# Side-chain replacements in a nanobody directed at a Weeksellaceae carrier domain

The target, a carrier domain-containing protein from Weeksellaceae, presents a hydrophobic helical face bordered by polar and charged residues. A binder has to cover the nonpolar surface while compensating any polar groups that it cuts off from water.

Target sequence: MSVNEFIKNFQSQLENTDTAIEPETAYSKESYWDSLTAMVIKVMIEDEYGVDIEPEQITAFKDINELYSFIVEKKQ

Starting nanobody (VHH): QLQLVESGGGLVQAGGSLRLSCTASGSTWLMGWFRQGPGKEREFVASILIEGGATYYADSVKGRFTISRDNAKNTLYLQMNSLKSEDTAVYYCAAVTVTPNGLRNKHWGKGTRVTVSS

This is the structural model for those sequences.
Amino acid sequence: MSVNEFIKNFQSQLENTDTAIEPETAYSKESYWDSLTAMVIKVMIEDEYGVDIEPEQITAFKDINELYSFIVEKKQ
Amino acid sequence: QLQLVESGGGLVQAGGSLRLSCTASGSTWLMGWFRQGPGKEREFVASILIEGGATYYADSVKGRFTISRDNAKNTLYLQMNSLKSEDTAVYYCAAVTVTPNGLRNKHWGKGTRVTVSS
Repeated sequence: MSVNEFIKNFQSQLENTDTAIEPETAYSKESYWDSLTAMVIKVMIEDEYGVDIEPEQITAFKDINELYSFIVEKKQ
Repeated sequence: QLQLVESGGGLVQAGGSLRLSCTASGSTWLMGWFRQGPGKEREFVASILIEGGATYYADSVKGRFTISRDNAKNTLYLQMNSLKSEDTAVYYCAAVTVTPNGLRNKHWGKGTRVTVSS
């Protein structure tokens, strides 16, 4: 699994799938981010990666890199 | 335009039970419950994937709340048992629909108030 693959999965959950997402993207500060978006991302993470994470935890990470690193660590 | 209508809120004593309902006017991909307590931000409670029926819960409600759906009625339920004063909130039904192009649209209900007295 790779961060680029994670970014594609993350990006596909957004209302606008053309939204620019990079490893350094502080997604929780963007206009598309709210509690419902966090729930949608939780569902994707659990379904694709088998990691149970709270929407509030997802919201608290600095950027995609931090979120992805957490997921990788939990999968091991 | 998808419409979500919640019902079932009310006043209940701590330790009691309450069942919330939310009827959707059309097909959905994901439905869920959120809540906003006094002076707090809206937080996730539970969700269900319509196809397959997989369920997801916030840690704070696991073992006490059960989300379910009646496919024939397009109705989402939240069974709330062993209620605590911290469960006091306005509870919102939410849904995500998917367009033929694969785009995801977010929909919120107007909410139903739950008050848990000690």

Numbering is sequential along each chain and follows no antibody scheme. In the starting design, target Leu36, Met39, Val40 and Val43 are covered by nanobody framework residues, including Phe34, Phe44 and Trp108, and by the binding loops CDR1, CDR2 and CDR3. CDR3 also reaches target Gln13, Glu15 and Asp34.

All structures are modelled, and every effect on binding comes from a computed interface score rather than an experiment. Each round is compared with the parent sequence, meaning the best design up to that point.

## 1. Ala95→Arg and Asn105→Arg

Ala95→Arg and Asn105→Arg, both in CDR3, together rank better than the start and are carried forward. Position 95 only grazes target Leu36 with either side chain. Asn105 hardly reaches target Glu15, whereas the longer arginine donates a hydrogen bond to its backbone. That bond is a plausible source of the gain, although neither replacement is tested alone here.

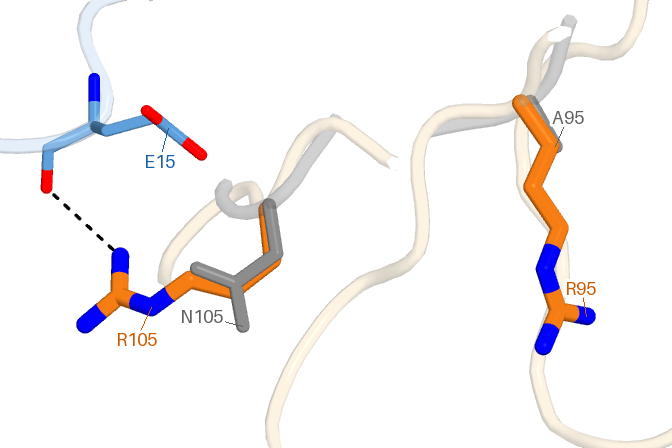
Ala95→Arg and Asn105→Arg with target Glu15, showing old side chains in gray, new ones in orange and the target in blue. Each close-up shows one of several predicted models, with close polar atoms joined by dashes; the text goes by what most predictions agree on, which may be fewer bonds.

## 2. Val96→Phe

With Val96→Phe in CDR3, the nanobody is predicted to bind far more weakly, and the parent sequence stands. Valine rests against target Leu36, but the variant cannot be placed reliably, so its contacts are unknown. An aromatic ring may be too large for the space beside the helix.

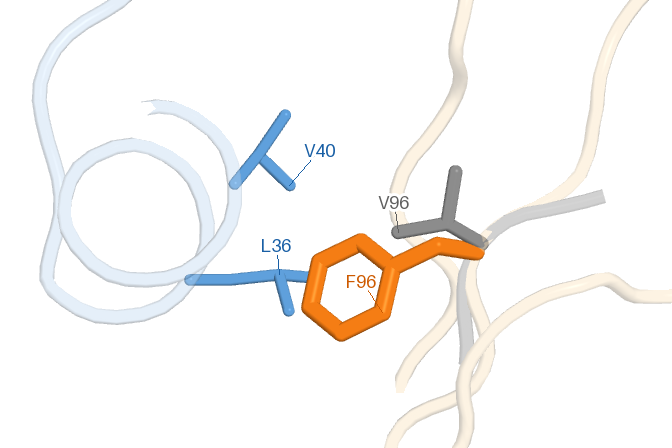
Val96→Phe laid onto the parent's pose, with target Leu36 and Val40.

## 3. Val96→Glu and Arg104→Asn

The CDR3 pair Val96→Glu and Arg104→Asn ranks far worse and is discarded. In the parent sequence these positions lie against target Leu36 and Gln13, respectively; the variant yields no trustworthy binding geometry. Burying a carboxylate beside leucine would be costly, but shortening residue 104 may also contribute.

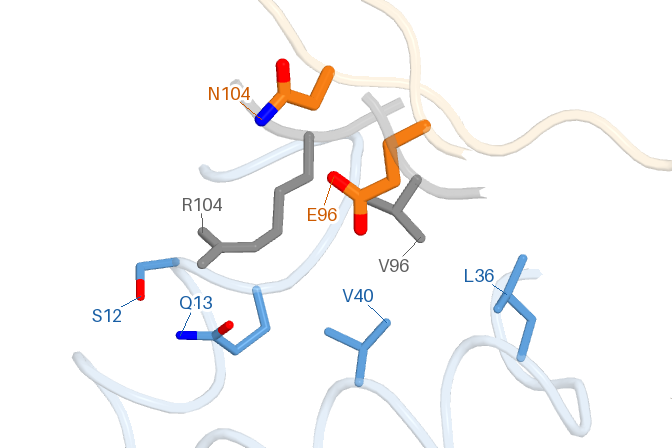
Val96→Glu and Arg104→Asn laid onto the parent's pose, with target Ser12, Gln13, Leu36 and Val40.

## 4. Tyr56→Phe and Arg105→Thr

Combining Tyr56→Phe, at the edge of CDR2, with Arg105→Thr is inferior by the score, and neither is kept. Tyrosine contacts target Met39, Lys42 and Val43, while phenylalanine, lacking the hydroxyl, retains only Lys42. Threonine loses the hydrogen bond to the backbone of target Glu15 and scarcely meets that residue. Either loss could account for the decline.

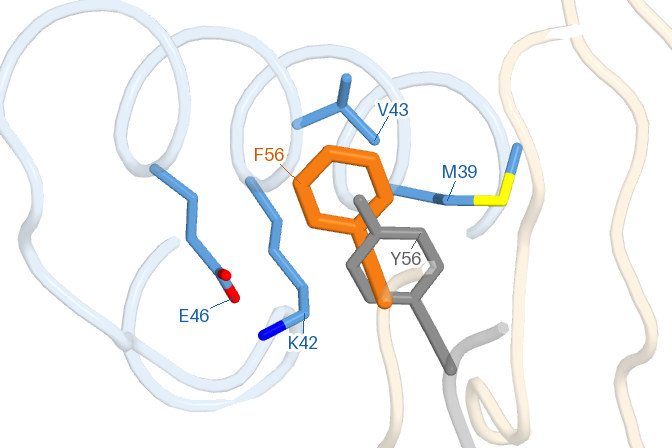
Tyr56→Phe with target Met39, Lys42, Val43 and Glu46.

## 5. Leu103→Gly

Leu103→Gly in CDR3 is predicted to be advantageous and enters the parent sequence. Leucine only brushes target Thr17, and glycine makes similarly faint contact with Ser12, Leu14, Glu15 and Thr17.

The larger changes involve other binder residues. Arg104 gains backbone-to-backbone hydrogen bonds with target Leu14 and Glu15, and Val96 now meets target Val40. In exchange, Arg105 and Lys106 give up their hydrogen bonds with target Glu15, and Lys106 no longer lies against it. Glycine permits backbone angles that are unfavorable for leucine, which probably lets CDR3 settle alongside the target loop.

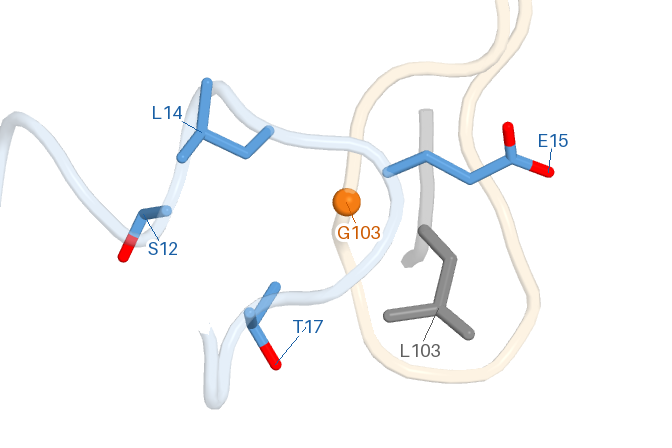
Leu103→Gly with target Ser12, Leu14, Glu15 and Thr17.

## 6. Arg105→Ile and Lys106→Ser

A variant carrying Arg105→Ile and Lys106→Ser is much less likely to bind, by the model, and is dropped. In the current parent sequence, Arg105 forms a salt bridge with target Glu15. Lys106 forms one with target Asp34 and hydrogen-bonds to Thr37 and the backbone of Tyr32.

Isoleucine and serine still touch target Glu15 and Leu36, respectively, but all those polar links disappear. A new hydrogen bond from binder Arg104 to target Gln13 does not compensate. Lost charge pairing is the likely cause, with each position's share unresolved.

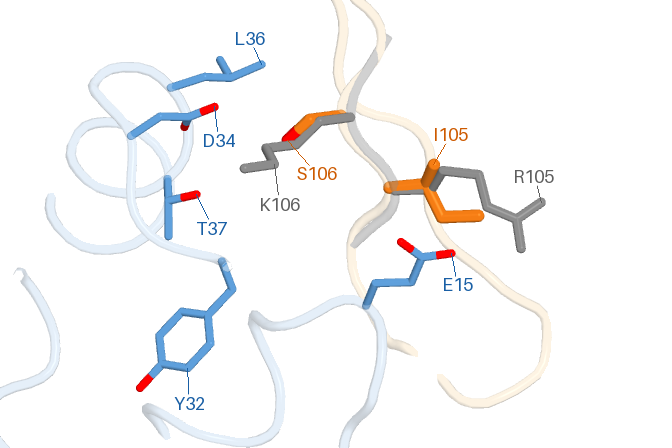
Arg105→Ile and Lys106→Ser with target Glu15, Tyr32, Asp34, Leu36 and Thr37.

## 7. Arg104→Met

Arg104→Met ranks worse, so arginine stays. Methionine preserves both the packing against target Gln13 and Val40 and the backbone pairing with Leu14 and Glu15, leaving the result unexplained by contacts. A polar side-chain tip may be preferable next to this acidic target.

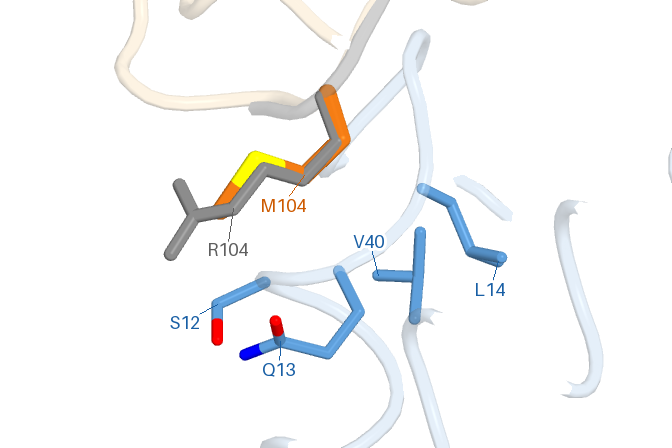
Arg104→Met with target Ser12, Gln13, Leu14 and Val40.

## 8. Leu49→Pro

In CDR2, Leu49→Pro is predicted to be damaging and is not retained. Leucine sits against target Val43, whereas proline has no persistent partner. Binder Tyr56 gains packing and a hydrogen bond with target Glu46, but this seems insufficient to offset the lost hydrophobic contact and any backbone strain from proline.

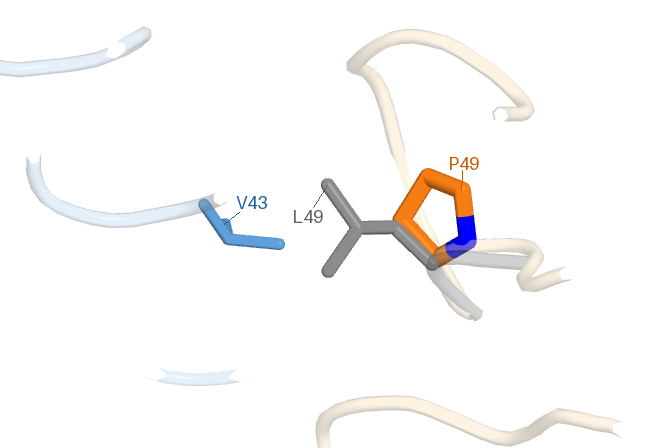
Leu49→Pro with target Val43.

## 9. Ala54→Arg

The CDR2 replacement Ala54→Arg is superior by the score and joins the parent sequence. Alanine makes no lasting contact, while arginine reaches target Glu46 and Asp47 and forms salt bridges with them. A long cationic side chain suits these adjacent carboxylates at the end of the helix. Binder Tyr56 also gains packing and a hydrogen bond with Glu46; because the same gain accompanies a decline in round 8, the salt bridges are the likelier explanation.

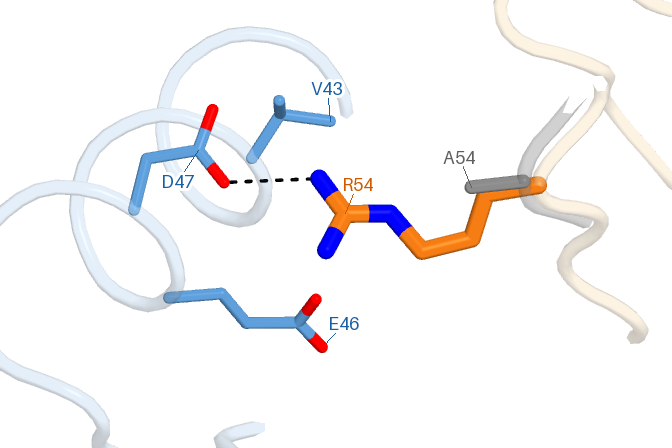
Ala54→Arg with target Val43, Glu46 and Asp47.

## 10. Ile50→Val

Ile50→Val in CDR2 ranks about level with the parent sequence, which is retained. Neither side chain engages the target consistently, so trimming a carbon here presumably leaves the interface undisturbed.

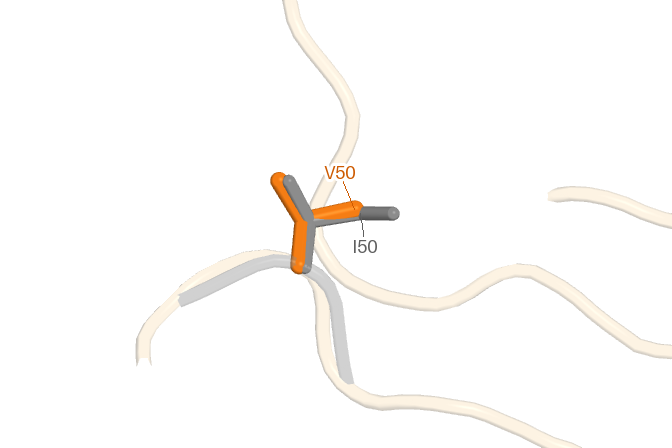
Ile50→Val, with no target residue near enough to be drawn.

## 11. Leu49→Phe

Leu49→Phe is markedly inferior by the score and is set aside. Both side chains contact target Val43, so no missing partner explains the size of the drop. The broad, rigid ring may fit poorly where leucine is accommodated. Taken with proline, this suggests that position 49 depends on shape as well as hydrophobicity.

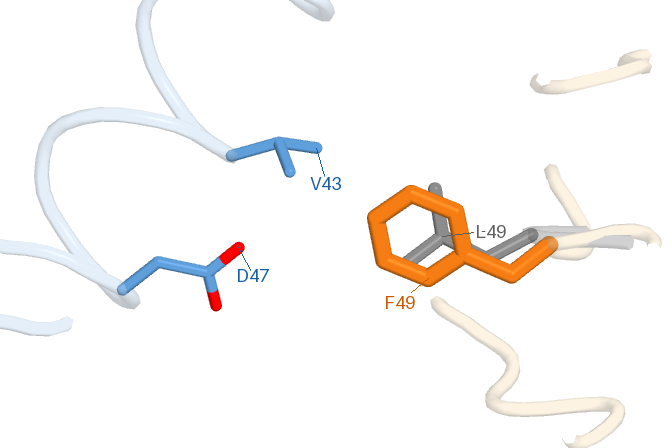
Leu49→Phe with target Val43 and Asp47.

## 12. Asn101→Leu

Near the middle of CDR3, Asn101→Leu is predicted to be tolerated, with no clear change in rank, and is not adopted. Either residue merely skims target Thr17, which apparently gives leucine little surface to bury.

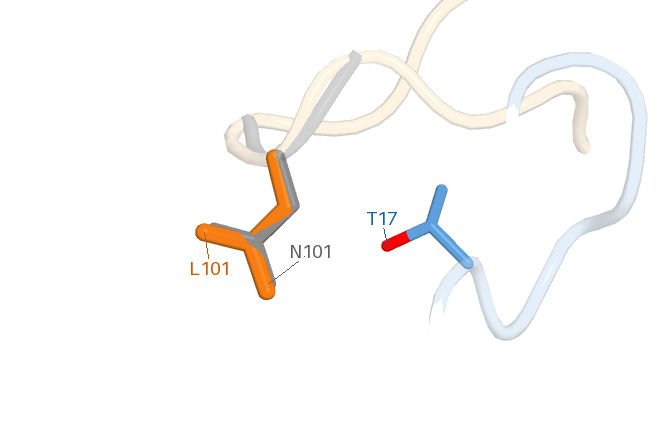
Asn101→Leu with target Thr17.

## 13. Arg105→Tyr

The Arg105→Tyr variant is predicted to bind more weakly, leaving the parent sequence unchanged. Tyrosine still lies against target Glu15 but cannot form the salt bridge. The decline comes despite an added hydrogen bond between binder Arg104 and target Gln13, which points to the value of positive charge at position 105.

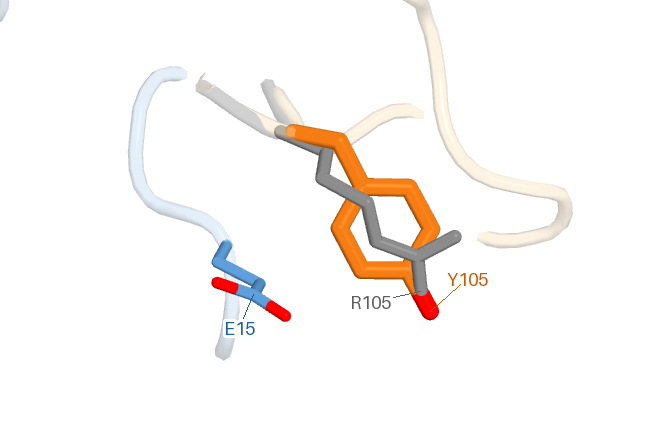
Arg105→Tyr with target Glu15.

## 14. Arg104→His

Arg104→His is roughly equivalent by the score, and the parent sequence keeps arginine. Histidine maintains packing against target Gln13 and Val40. Its backbone pairs with Gln13 and Glu15 instead of Leu14 and Glu15, and its ring adds hydrogen bonding to Gln13. Since histidine is usually neutral, suitable polar contacts may substitute for a full charge here, an option that methionine lacks.

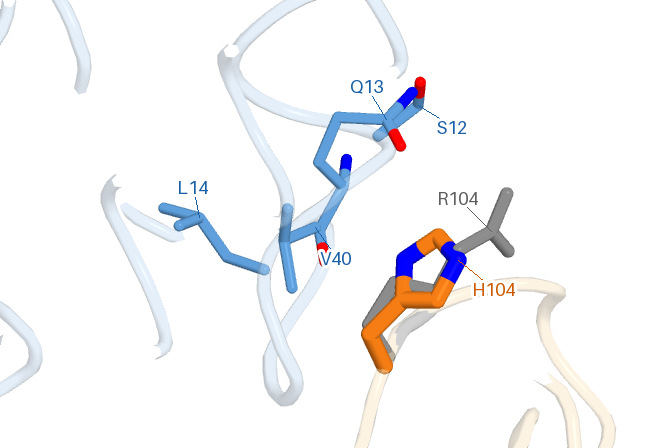
Arg104→His with target Ser12, Gln13, Leu14 and Val40.

## 15. Asn101→Arg

Asn101→Arg leaves the ranking essentially unchanged and is not carried forward. Arginine extends the glancing contact with target Thr17 to Asp18 but forms no salt bridge. In contrast to position 54, a nearby carboxylate brings no evident benefit, perhaps because both charges stay surrounded by water.

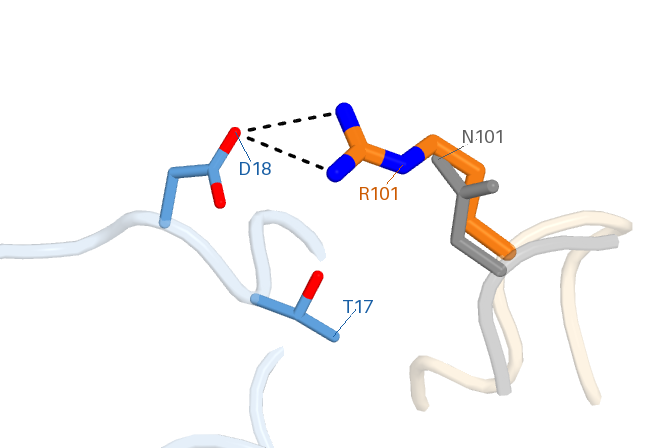
Asn101→Arg with target Thr17 and Asp18.

## 16. Trp29→Phe and Thr99→Pro

Together, Trp29→Phe in CDR1 and Thr99→Pro in CDR3 make the design less likely to bind, by the model, and both are discarded. Tryptophan spans target Val40 and Val43, whereas the smaller phenylalanine only just reaches Val43. Proline loses threonine's marginal contact with target Glu15, while binder Arg104 gains a hydrogen bond to target Gln13. Reduced coverage of the helix is a reasonable explanation, but proline could also distort CDR3.

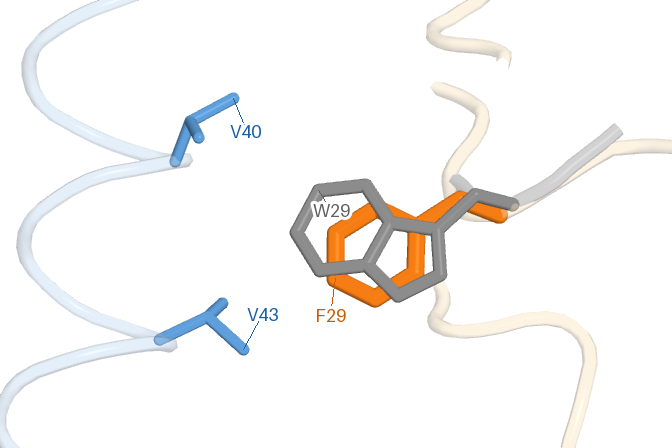
Trp29→Phe with target Val40 and Val43.

## 17. Arg105→Val

Arg105→Val ranks worse and is not kept. Valine remains against target Glu15 without the salt bridge. A small aliphatic residue thus behaves like the large aromatic tyrosine, strengthening the inference that charge matters here.

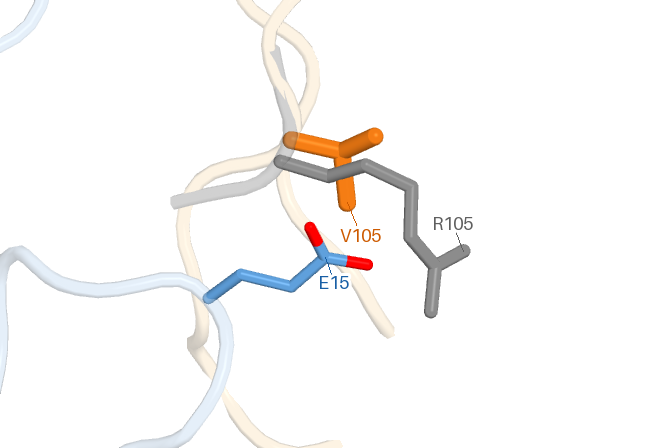
Arg105→Val with target Glu15.

## 18. Arg104→Ile

Arg104→Ile is predicted to be strongly damaging, and arginine remains. Isoleucine contacts target Gln13 and Leu14 but loses Val40 and the backbone hydrogen bond with Glu15. The neighboring binder residue, Arg105, also stops packing against Glu15. Branching close to the backbone may disturb the alignment of the loops, which would explain a larger penalty than that of unbranched methionine.

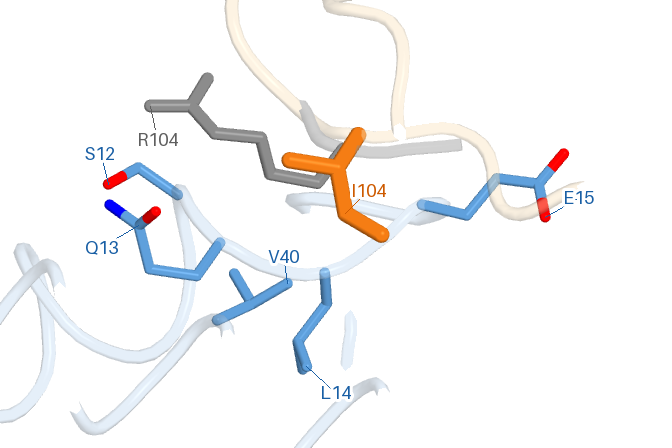
Arg104→Ile with target Ser12, Gln13, Leu14, Glu15 and Val40.

## 19. Arg95→Phe and Arg105→Tyr

With Arg95→Phe and Arg105→Tyr, the design ranks far worse, and the parent sequence stands. Tyrosine again forfeits the salt bridge to target Glu15, while position 95 stays in marginal contact with target Leu36. The drop exceeds that of Arg105→Tyr alone, suggesting that Arg95→Phe adds a cost in this background. The contacts do not show why; altered loop support or reduced positive charge is possible.

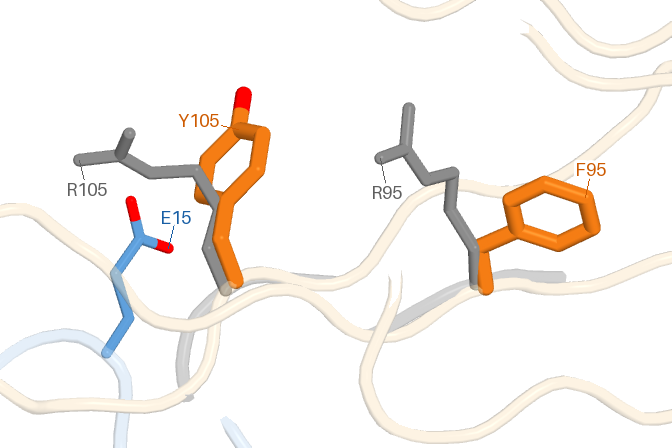
Arg95→Phe and Arg105→Tyr with target Glu15.

## The resulting design and the target's preferences

The best design overall is that of round 9, which carries Ala54→Arg, Ala95→Arg, Leu103→Gly and Asn105→Arg. It ranks far better than the start, and its interface is predicted with confidence.

Final sequence: QLQLVESGGGLVQAGGSLRLSCTASGSTWLMGWFRQGPGKEREFVASILIEGGRTYYADSVKGRFTISRDNAKNTLYLQMNSLKSEDTAVYYCARVTVTPNGGRRKHWGKGTRVTVSS

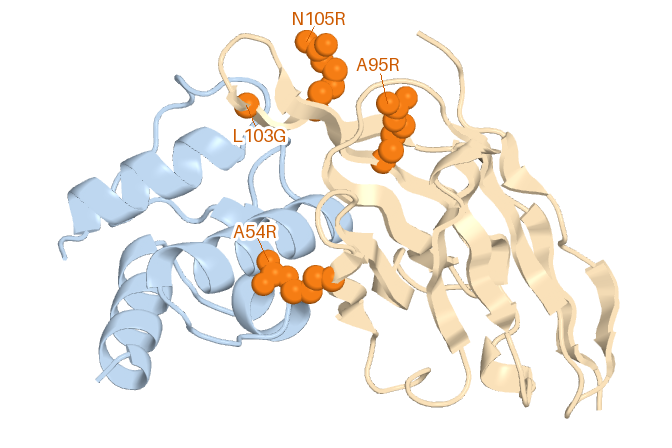
The whole final complex, with the target in pale blue, the binder in pale orange and side chains that differ from the start as orange spheres.

The predictions favor a closely fitted hydrophobic center. Binder Phe34, Ala94, Val96 and Trp108 surround target Leu36; binder Phe44, Ser47 and Tyr56 cover Met39; and binder Trp29, Leu49 and Val96 cover the patch formed by Val40 and Val43. Aliphatic side chains suit positions 49 and 96. Trp29 and Tyr56 appear worth preserving, although that evidence comes from paired replacements, and positions 34, 44, 47, 94 and 108 are untested.

Around this center, the model favors cations that reach specific target carboxylates: Arg54 for Glu46 and Asp47, Arg105 for Glu15 and, on paired evidence, Lys106 for Asp34. It also favors glycine at 103 and arginine or histidine at 104, whose backbone pairs with the target around Glu15. Arg95 seems preferable to phenylalanine despite little direct contact, while binder positions 50 and 101 are indifferent to the replacements tried.

The predictions argue against phenylalanine at binder positions 49 and 96, proline at 49, nonpolar residues at 104 (especially isoleucine) and uncharged residues at 105.